Nanobody variants against human butyrophilin-like protein 2

The target was the Ig-like V-type domain of human butyrophilin-like protein 2.

Target sequence: AGLGSAPSIHMEGPGESGVQLVCTARGWFPEPQVYWEDIRGEKLLAVSEHRIQDKDGLFYAEATLVVRNASAESVSCLVHNPVLTEEKGSVIS

Starting nanobody, numbered sequentially rather than by an antibody scheme: QLQLVESGGGLVQPGGSLRLSCEASGFTFSVATLAWYRQAPGKQRELVAFILKGGSTNYADSVKGRFTISRDNAKNTVYLQMNSLRPEDTAIYYCAKIIPSAGEGTALYWGKGTPVTVSS

This is the structural model for those sequences.
Amino acid sequence: AGLGSAPSIHMEGPGESGVQLVCTARGWFPEPQVYWEDIRGEKLLAVSEHRIQDKDGLFYAEATLVVRNASAESVSCLVHNPVLTEEKGSVIS
Amino acid sequence: QLQLVESGGGLVQPGGSLRLSCEASGFTFSVATLAWYRQAPGKQRELVAFILKGGSTNYADSVKGRFTISRDNAKNTVYLQMNSLRPEDTAIYYCAKIIPSAGEGTALYWGKGTPVTVSS
Repeated sequence: AGLGSAPSIHMEGPGESGVQLVCTARGWFPEPQVYWEDIRGEKLLAVSEHRIQDKDGLFYAEATLVVRNASAESVSCLVHNPVLTEEKGSVIS
Repeated sequence: QLQLVESGGGLVQPGGSLRLSCEASGFTFSVATLAWYRQAPGKQRELVAFILKGGSTNYADSVKGRFTISRDNAKNTVYLQMNSLRPEDTAIYYCAKIIPSAGEGTALYWGKGTPVTVSS
């Protein structure tokens, strides 16, 4: 088991539904959990999630959140290794 | 209301020990990453240690082997046991809720701090 990169967050949009925040992480093993949280630690529902395993068996993972209200508090993306019970995250305000 | 309340600071001689406590409220403690930071006079605030929801810990090199971070989820409390204290450990110690990243963290919320003075 291994810890990959800390997640990166980048913005796409705006579109009809709002601004997309795309959280990506690479180099993880085994398949990591990727999820979004608000400042209180409550999970936010991602509109999409993708996982790809490379030829070396390491995982790339991504989760997309759509934000419609620019006045919202900070949100965080976390990547969790379920075997080591370890995680890394990133915050966007 | 998000709150972090530190306690346990004080004056101690070099080589002594202190145990800091931080009581938390207003968020789900059991899934949070908690951290201790410190700020010495005239210096920037620095990460001392953090503890993940699963119990994994990370320490600054300057405190490894001397300080131990721990958590009690039933009491919504994170602790910092500080042993073999040195004058350079003198600082205001802050509890924080953080998002961890590569041996570092981004603090989402801070306590008010508890002062620690290590001096003869």

All structures and binding effects described here were computed, not measured.

Trial 1 made p.Ala102Asp+p.Thr106Leu in the binder's CDR3 loop, where Ala102 grazed target Lys88 and Thr106 rested on target Val91. Against the starting design, the variant lost on predicted affinity. It could not be placed reliably on the target, so no contacts explained the loss, and the start remained the working design.

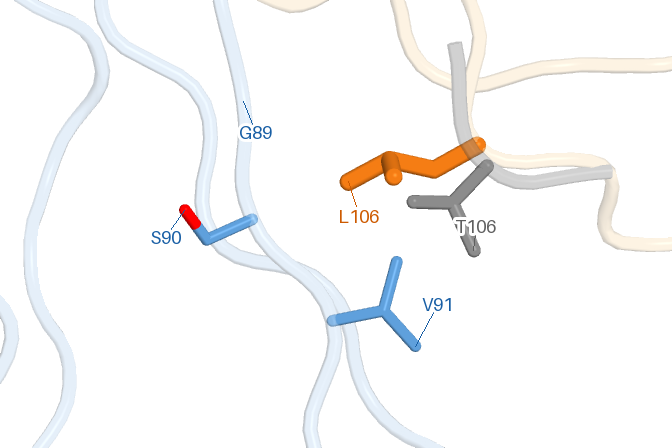
The p.Thr106Leu site with target Gly89, Ser90 and Val91; close-ups show the old side chain in gray, the new one in orange and target residues in blue. Only one of the repeated predictions is pictured each time, with dashes for its possible hydrogen bonds; the text follows the consensus of the predictions, so the two can differ.

Trial 2 examined p.Ala102Gly+p.Thr106Gly, removing the same side chains beside target Lys88 and Val91. Modelled binding was greatly diminished, and no dependable bound arrangement emerged. Glycine frees the backbone, so two together may have made CDR3 costlier to hold in its binding shape.

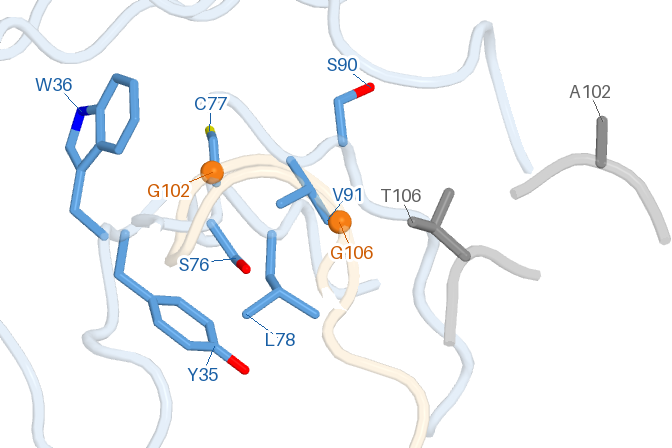
The p.Ala102Gly+p.Thr106Gly variant overlaid on the earlier pose, with target residues including Ser76, Leu78 and Val91.

Trial 3 introduced p.Lys53Met+p.Pro100Ser. In CDR2, Lys53 hydrogen-bonded to target Tyr35 and formed a salt bridge with target Glu87. In CDR3, Pro100 lay against that glutamate and shared a backbone hydrogen bond with target Gly89. Predicted affinity stood far below that of the working design. The geometry was uncertain, but methionine lacks lysine's charge and serine lacks proline's rigidity, and either loss could have mattered.

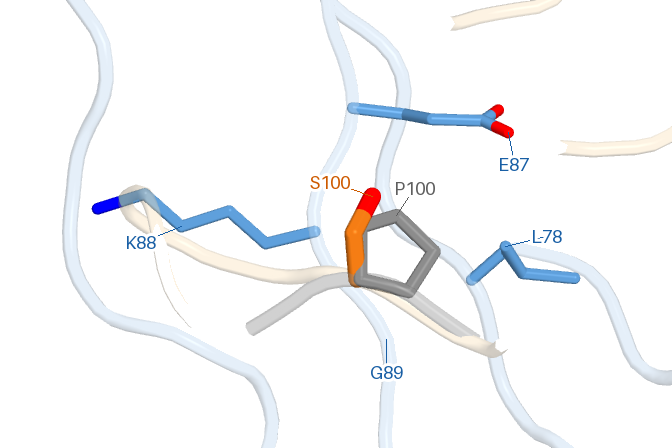
The p.Pro100Ser mutation overlaid on the earlier pose, with target Leu78, Glu87, Lys88 and Gly89.

Trial 4 combined p.Lys53Arg+p.Ala102Gly, changing the lysine that engaged target Tyr35 and Glu87 and the alanine near target Lys88. This binder was a stronger predicted hit than the working design and replaced it. Arg53 kept the hydrogen bond and leaned on Glu87 without the salt bridge, while Gly102 still only brushed Lys88. Arginine's broad, flat charged group may have suited this surface, though neither mutation was tested alone.

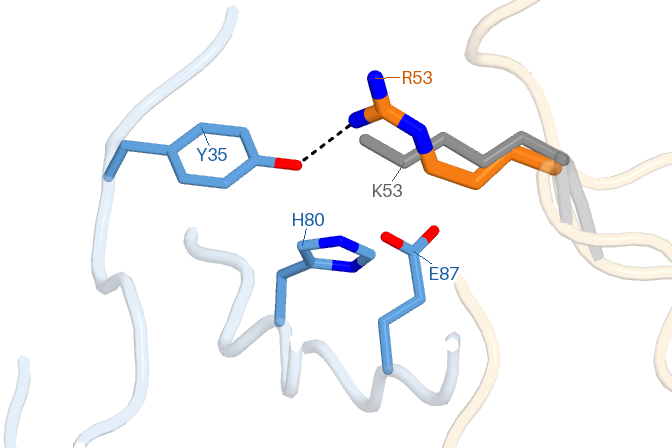
The p.Lys53Arg site with target Tyr35, His80 and Glu87.

Trial 5 applied p.Arg53Lys+p.Gly54Tyr to CDR2, where Arg53 met target Tyr35 and Glu87 and Gly54 skimmed target Thr85. Against the working design, the variant roughly tied on computed affinity and was not kept. Lys53 bonded to Tyr35 and recovered its salt bridge, while Tyr54 lay against target His80 and Thr85 and hydrogen-bonded to the histidine. The mutations may have offset each other, or both may have mattered little.

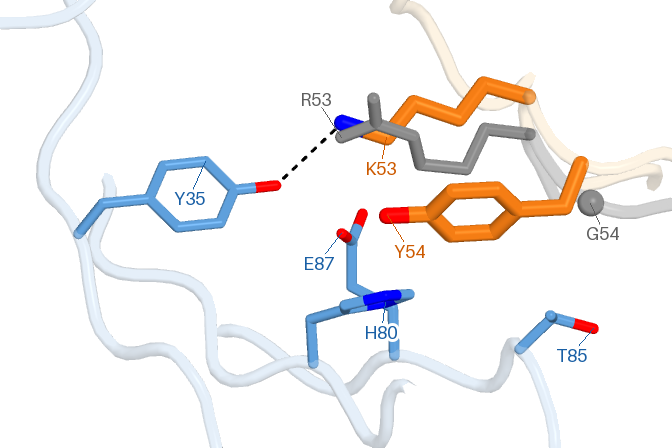
The p.Arg53Lys+p.Gly54Tyr sites with target Tyr35, His80, Thr85 and Glu87.

Trial 6 examined p.Thr33Glu+p.Ile99Leu. Thr33 in CDR1 just reached target Glu87, whereas Ile99 in CDR3 covered target strand residues Ser76, Leu78, Gly89, Ser90 and Val91. Predicted binding was sharply reduced, leaving no trustworthy placement. Glu87 might have repelled the new acid, and leucine, which branches farther from the backbone than isoleucine, might have fitted the strands poorly.

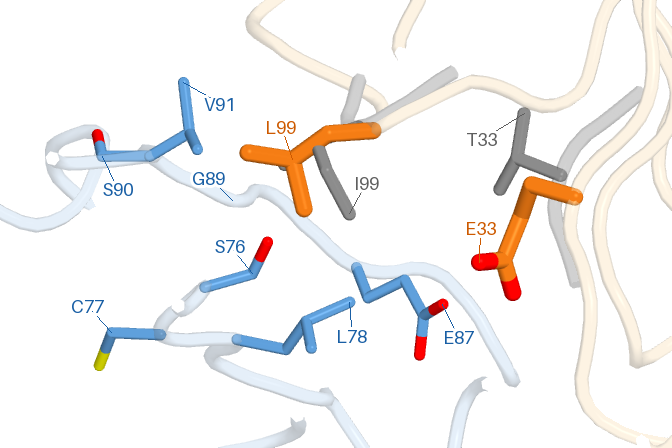
The p.Thr33Glu+p.Ile99Leu sites with target residues including Leu78, Glu87, Gly89 and Val91.

Trial 7 made p.Val31Lys+p.Gly102Ala. Val31 in CDR1 lightly touched target Gly41 and Glu87, as Gly102 did target Lys88. Expected affinity stood below that of the working design. Lys31 grazed only Glu87 and Ala102 stayed near Lys88, while binder Arg53 gained a salt bridge to Glu87. These contacts did not readily explain the decline.

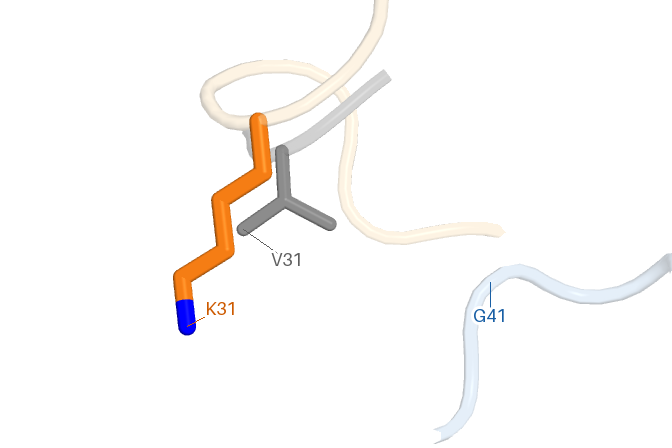
The p.Val31Lys site with target Gly41.

Trial 8 introduced p.Ser56Ile+p.Leu108Asn. Ser56 in CDR2 hydrogen-bonded to target Glu86, and Leu108 in CDR3 sat against target Val91. The binder was predicted to be a much weaker hit than the working design. Its position on the target was unresolved, but it plausibly suffered from losing a hydroxyl beside an acid, from putting a polar amide against a nonpolar side chain, or from both.

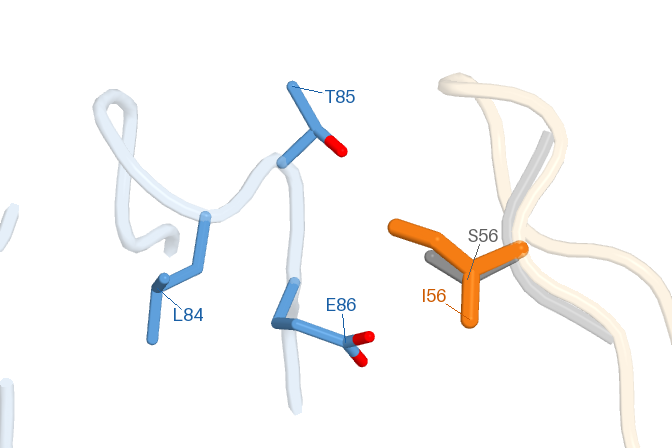
The p.Ser56Ile mutation overlaid on the earlier pose, with target Leu84, Thr85 and Glu86.

Trial 9 paired p.Leu52Asn+p.Ile99Gln. Leu52 in CDR2 leaned on target Glu86, and Ile99 covered the target strands around Gly89 and Val91. Against the working design, the variant lost heavily on predicted affinity and yielded no reliable complex. Both mutations replaced hydrocarbon with amides, which are costly to bury without hydrogen-bond partners, and that may have contributed.

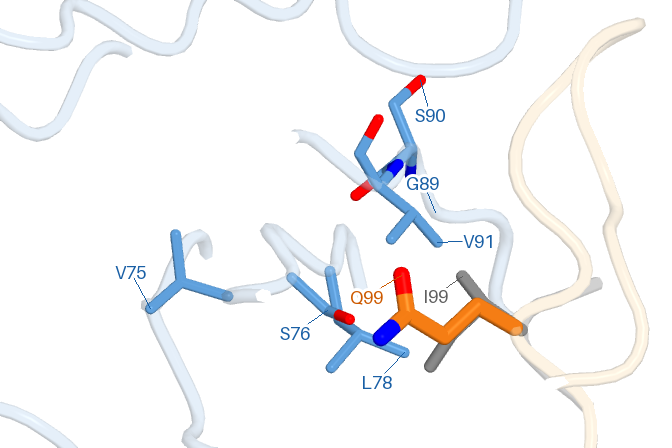
The p.Ile99Gln mutation overlaid on the earlier pose, with target residues including Ser76, Leu78, Gly89 and Val91.

Trial 10 examined p.Ala32Leu+p.Leu108Val. Ala32 in CDR1 had no lasting contact with the target, and Leu108 touched target Val91. Modelled binding was enhanced, and both mutations entered the working design. Leu32 brushed target Arg40 and Gly41, and Val108 met target Ile39 and Val91. Elsewhere, binder Val31 settled on target Gly41, and binder Arg53 added packing against target Tyr35 and a salt bridge to target Glu37. The benefit may therefore have been partly indirect, through better seating of neighboring residues.

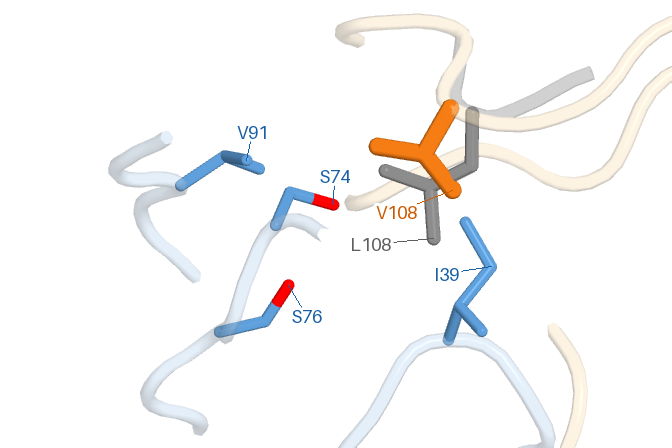
The p.Leu108Val site with target Ile39, Ser74, Ser76 and Val91.

Trial 11 made p.Ile99Pro+p.Val108Leu. Ile99 lay across target Ser76, Gly89, Ser90 and Val91, and Val108 touched target Ile39 and Val91. Computed affinity fell far below that of the working design, with no credible binding geometry. Proline was the likelier cause, since it constrains the backbone and lacks isoleucine's reach, whereas leucine at 108 had been accommodated before.

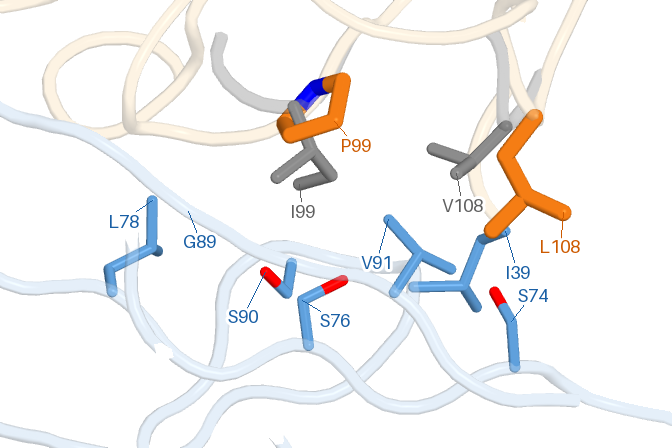
The p.Ile99Pro+p.Val108Leu variant overlaid on the earlier pose, with target residues including Ile39, Ser76, Gly89 and Val91.

Trial 12 introduced p.Arg53Leu+p.Ser56Tyr. Arg53 now hydrogen-bonded to target Tyr35 and bridged target Glu37 and Glu87, while Ser56 bonded to target Glu86. This binder was a far weaker predicted hit than the working design. Leu53 kept only packing on Glu87, Tyr56 hardly reached Glu86, and binder Lys97 lost its hydrogen bond to the backbone of target Asp38. Binder Gly54 gained backbone hydrogen bonds to target Thr85 and Glu86, and binder Thr28 met target Gly41, but these apparently could not replace the polar partners of the acidic patch.

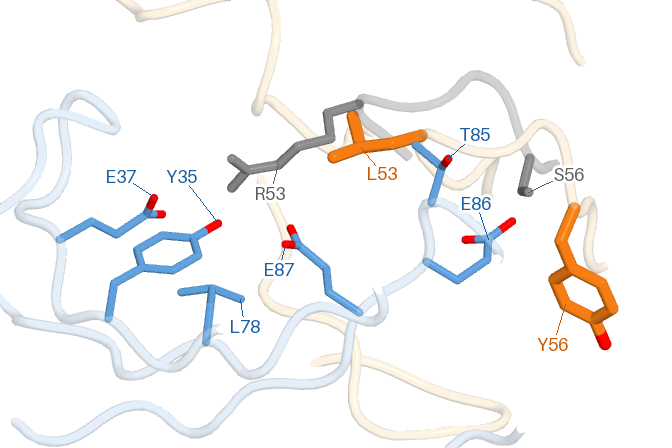
The p.Arg53Leu+p.Ser56Tyr sites with target residues including Tyr35, Glu37, Glu86 and Glu87.

Trial 13 combined p.Phe27Ile+p.Ser101Gln. Phe27 in CDR1 rested on target Arg40, and Ser101 in CDR3 skimmed target Ala6 and Gly89. Against the working design, the variant lost by a wide margin on modelled affinity. Ile27 met target Gly41 instead, and Gln101 grazed target Gly89 and Ser90. Binder Leu2 left target Ile39, and binder Thr28 lost hydrogen bonds to target Arg40 and Glu42, suggesting that the ring had helped hold this region against the target loop.

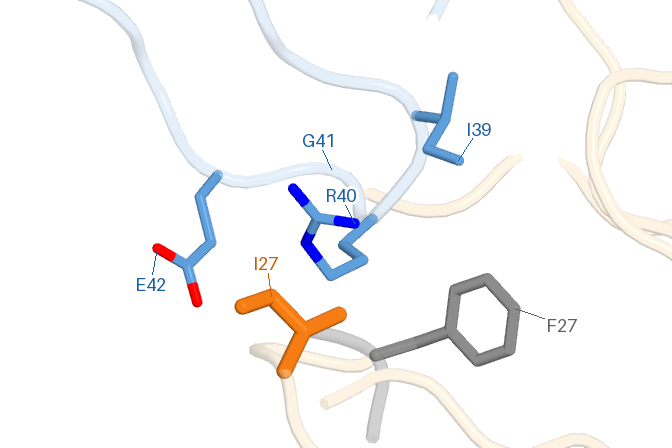
The p.Phe27Ile site with target Ile39, Arg40, Gly41 and Glu42.

Trial 14 examined p.Leu52Tyr+p.Val108Leu. Leu52 touched target Glu86, and Val108 touched target Ile39 and Val91. Predicted binding was enhanced, and the variant became the working design. Tyr52 spanned target Glu86 and Glu87, while Leu108 kept only Val91. Binder Phe27 gained packing on Ile39, as did binder Ser56 on Glu86, although binder Leu2 and Thr28 lost contacts around target Arg40. The broad tyrosine ring may have covered the glutamates' carbon stems better, but its effect was not isolated.

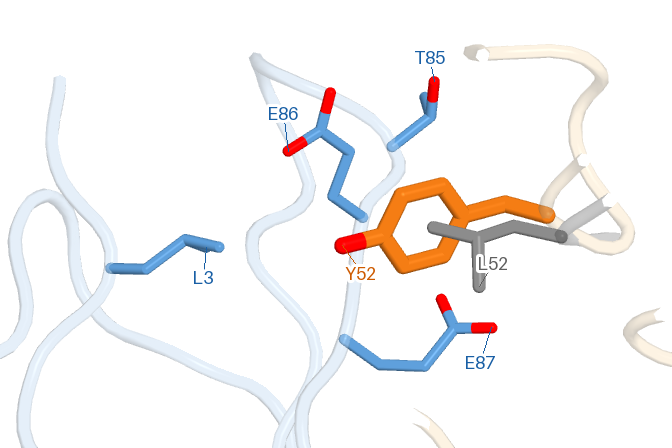
The p.Leu52Tyr site with target Leu3, Thr85, Glu86 and Glu87.

Trial 15 made p.Val31Leu+p.Thr106Asp. Val31 sat on target Gly41, and Thr106 by now had no persistent target contact. Expected affinity stood far below that of the working design. Leu31 lay against target Glu42 instead, Asp106 found no stable partner, and target Glu87 lost its salt bridge with binder Arg53 and its packing with binder Pro100. Extra bulk at 31 may have displaced the loops, or an added negative charge may have been unfavorable near this acidic face.

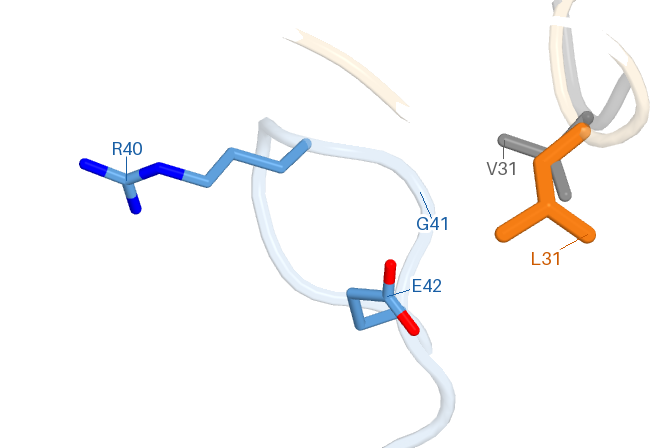
The p.Val31Leu site with target Arg40, Gly41 and Glu42.

Trial 16 introduced p.Leu32Ser+p.Leu108Ala. Leu32 made no consistent contact with the target, and Leu108 rested on target Val91. The binder was computed to be a much weaker hit than the working design. Neither new residue held a contact, and the binder shifted, separating its Phe27, Val31 and Arg53 from target Ile39, Gly41 and Glu37, respectively. One or both leucines probably helped support the wider interface.

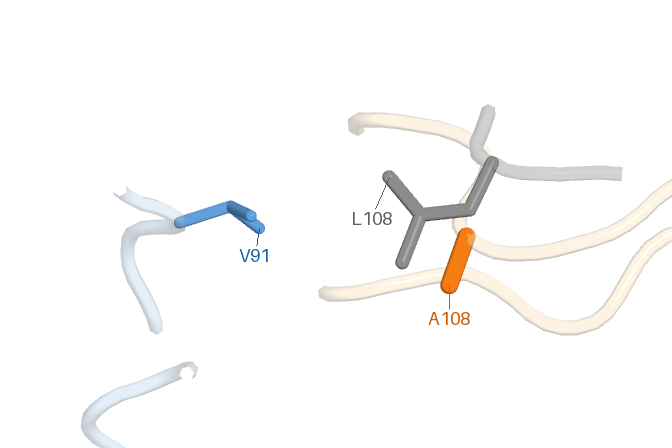
The p.Leu108Ala site with target Val91.

Trial 17 paired p.Phe27Tyr+p.Leu108Phe. Phe27 lay against target Ile39 and Arg40, and Leu108 against target Val91. Compared with the working design, the variant lost heavily on predicted affinity. Both new rings kept those partners, but binder Val31 came off target Gly41 and binder Pro100 off target Glu87. The added bulk may have been accommodated locally at the expense of close fit elsewhere.

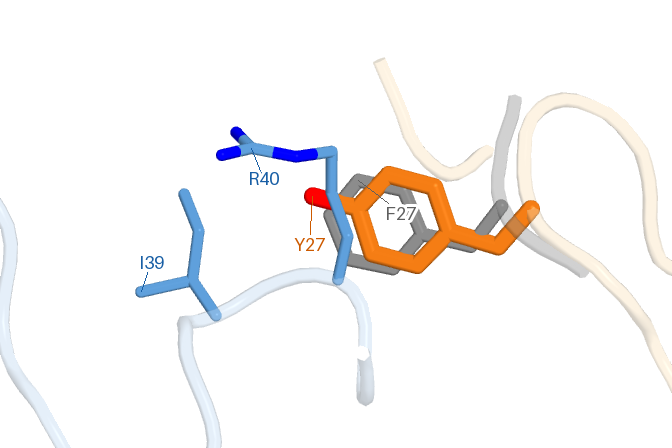
The p.Phe27Tyr site with target Ile39 and Arg40.

The best design overall came from trial 14. It carried p.Ala32Leu+p.Leu52Tyr+p.Lys53Arg+p.Ala102Gly relative to the start, had a confidently modelled interface, and was predicted to bind far better than the starting nanobody.

Final sequence: QLQLVESGGGLVQPGGSLRLSCEASGFTFSVLTLAWYRQAPGKQRELVAFIYRGGSTNYADSVKGRFTISRDNAKNTVYLQMNSLRPEDTAIYYCAKIIPSGGEGTALYWGKGTPVTVSS

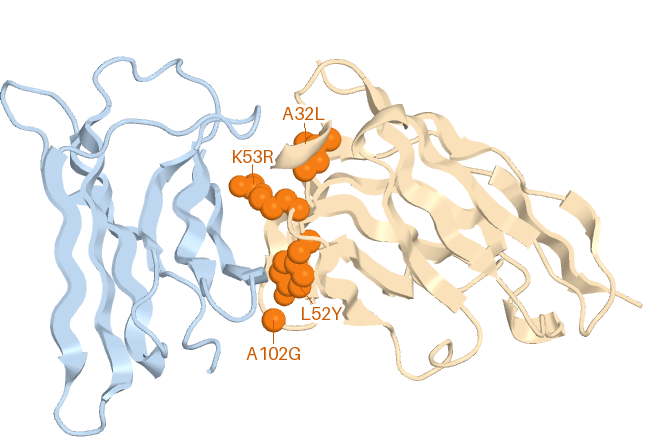
The whole final complex, with the target in pale blue, the binder in pale orange and side chains that differ from the start as orange spheres.

The predictions favored a binder that matched three neighboring surfaces. At the target's acidic patch, they favored a positive side chain at binder position 53, with arginine reaching target Glu37 and Glu87. Beside it, binder Tyr52 lay across target Glu86 and Glu87, and the small, polar binder Ser56 hydrogen-bonded to Glu86. On the target strand carrying Gly89 and Val91, they favored isoleucine at binder position 99, proline at 100 with its backbone hydrogen bond, and a medium aliphatic residue, leucine or valine, at 108. At the target loop from Ile39 to Gly41, they favored the nonpolar binder residues Phe27 and Val31, with Leu32 as a possible support.

The predictions disfavored variants that replaced Ile99, even with leucine, removed the charge at 53 or the serine at 56, added acids to the binding loops, or put a tiny, polar or aromatic side chain at 108. Variants that changed Phe27, Val31 or Thr106 also fared worse. Because the mutations came in pairs, each single-position preference remained an inference, but together they suggested that a mutation should be judged by what happens across the whole interface as well as by its own contacts.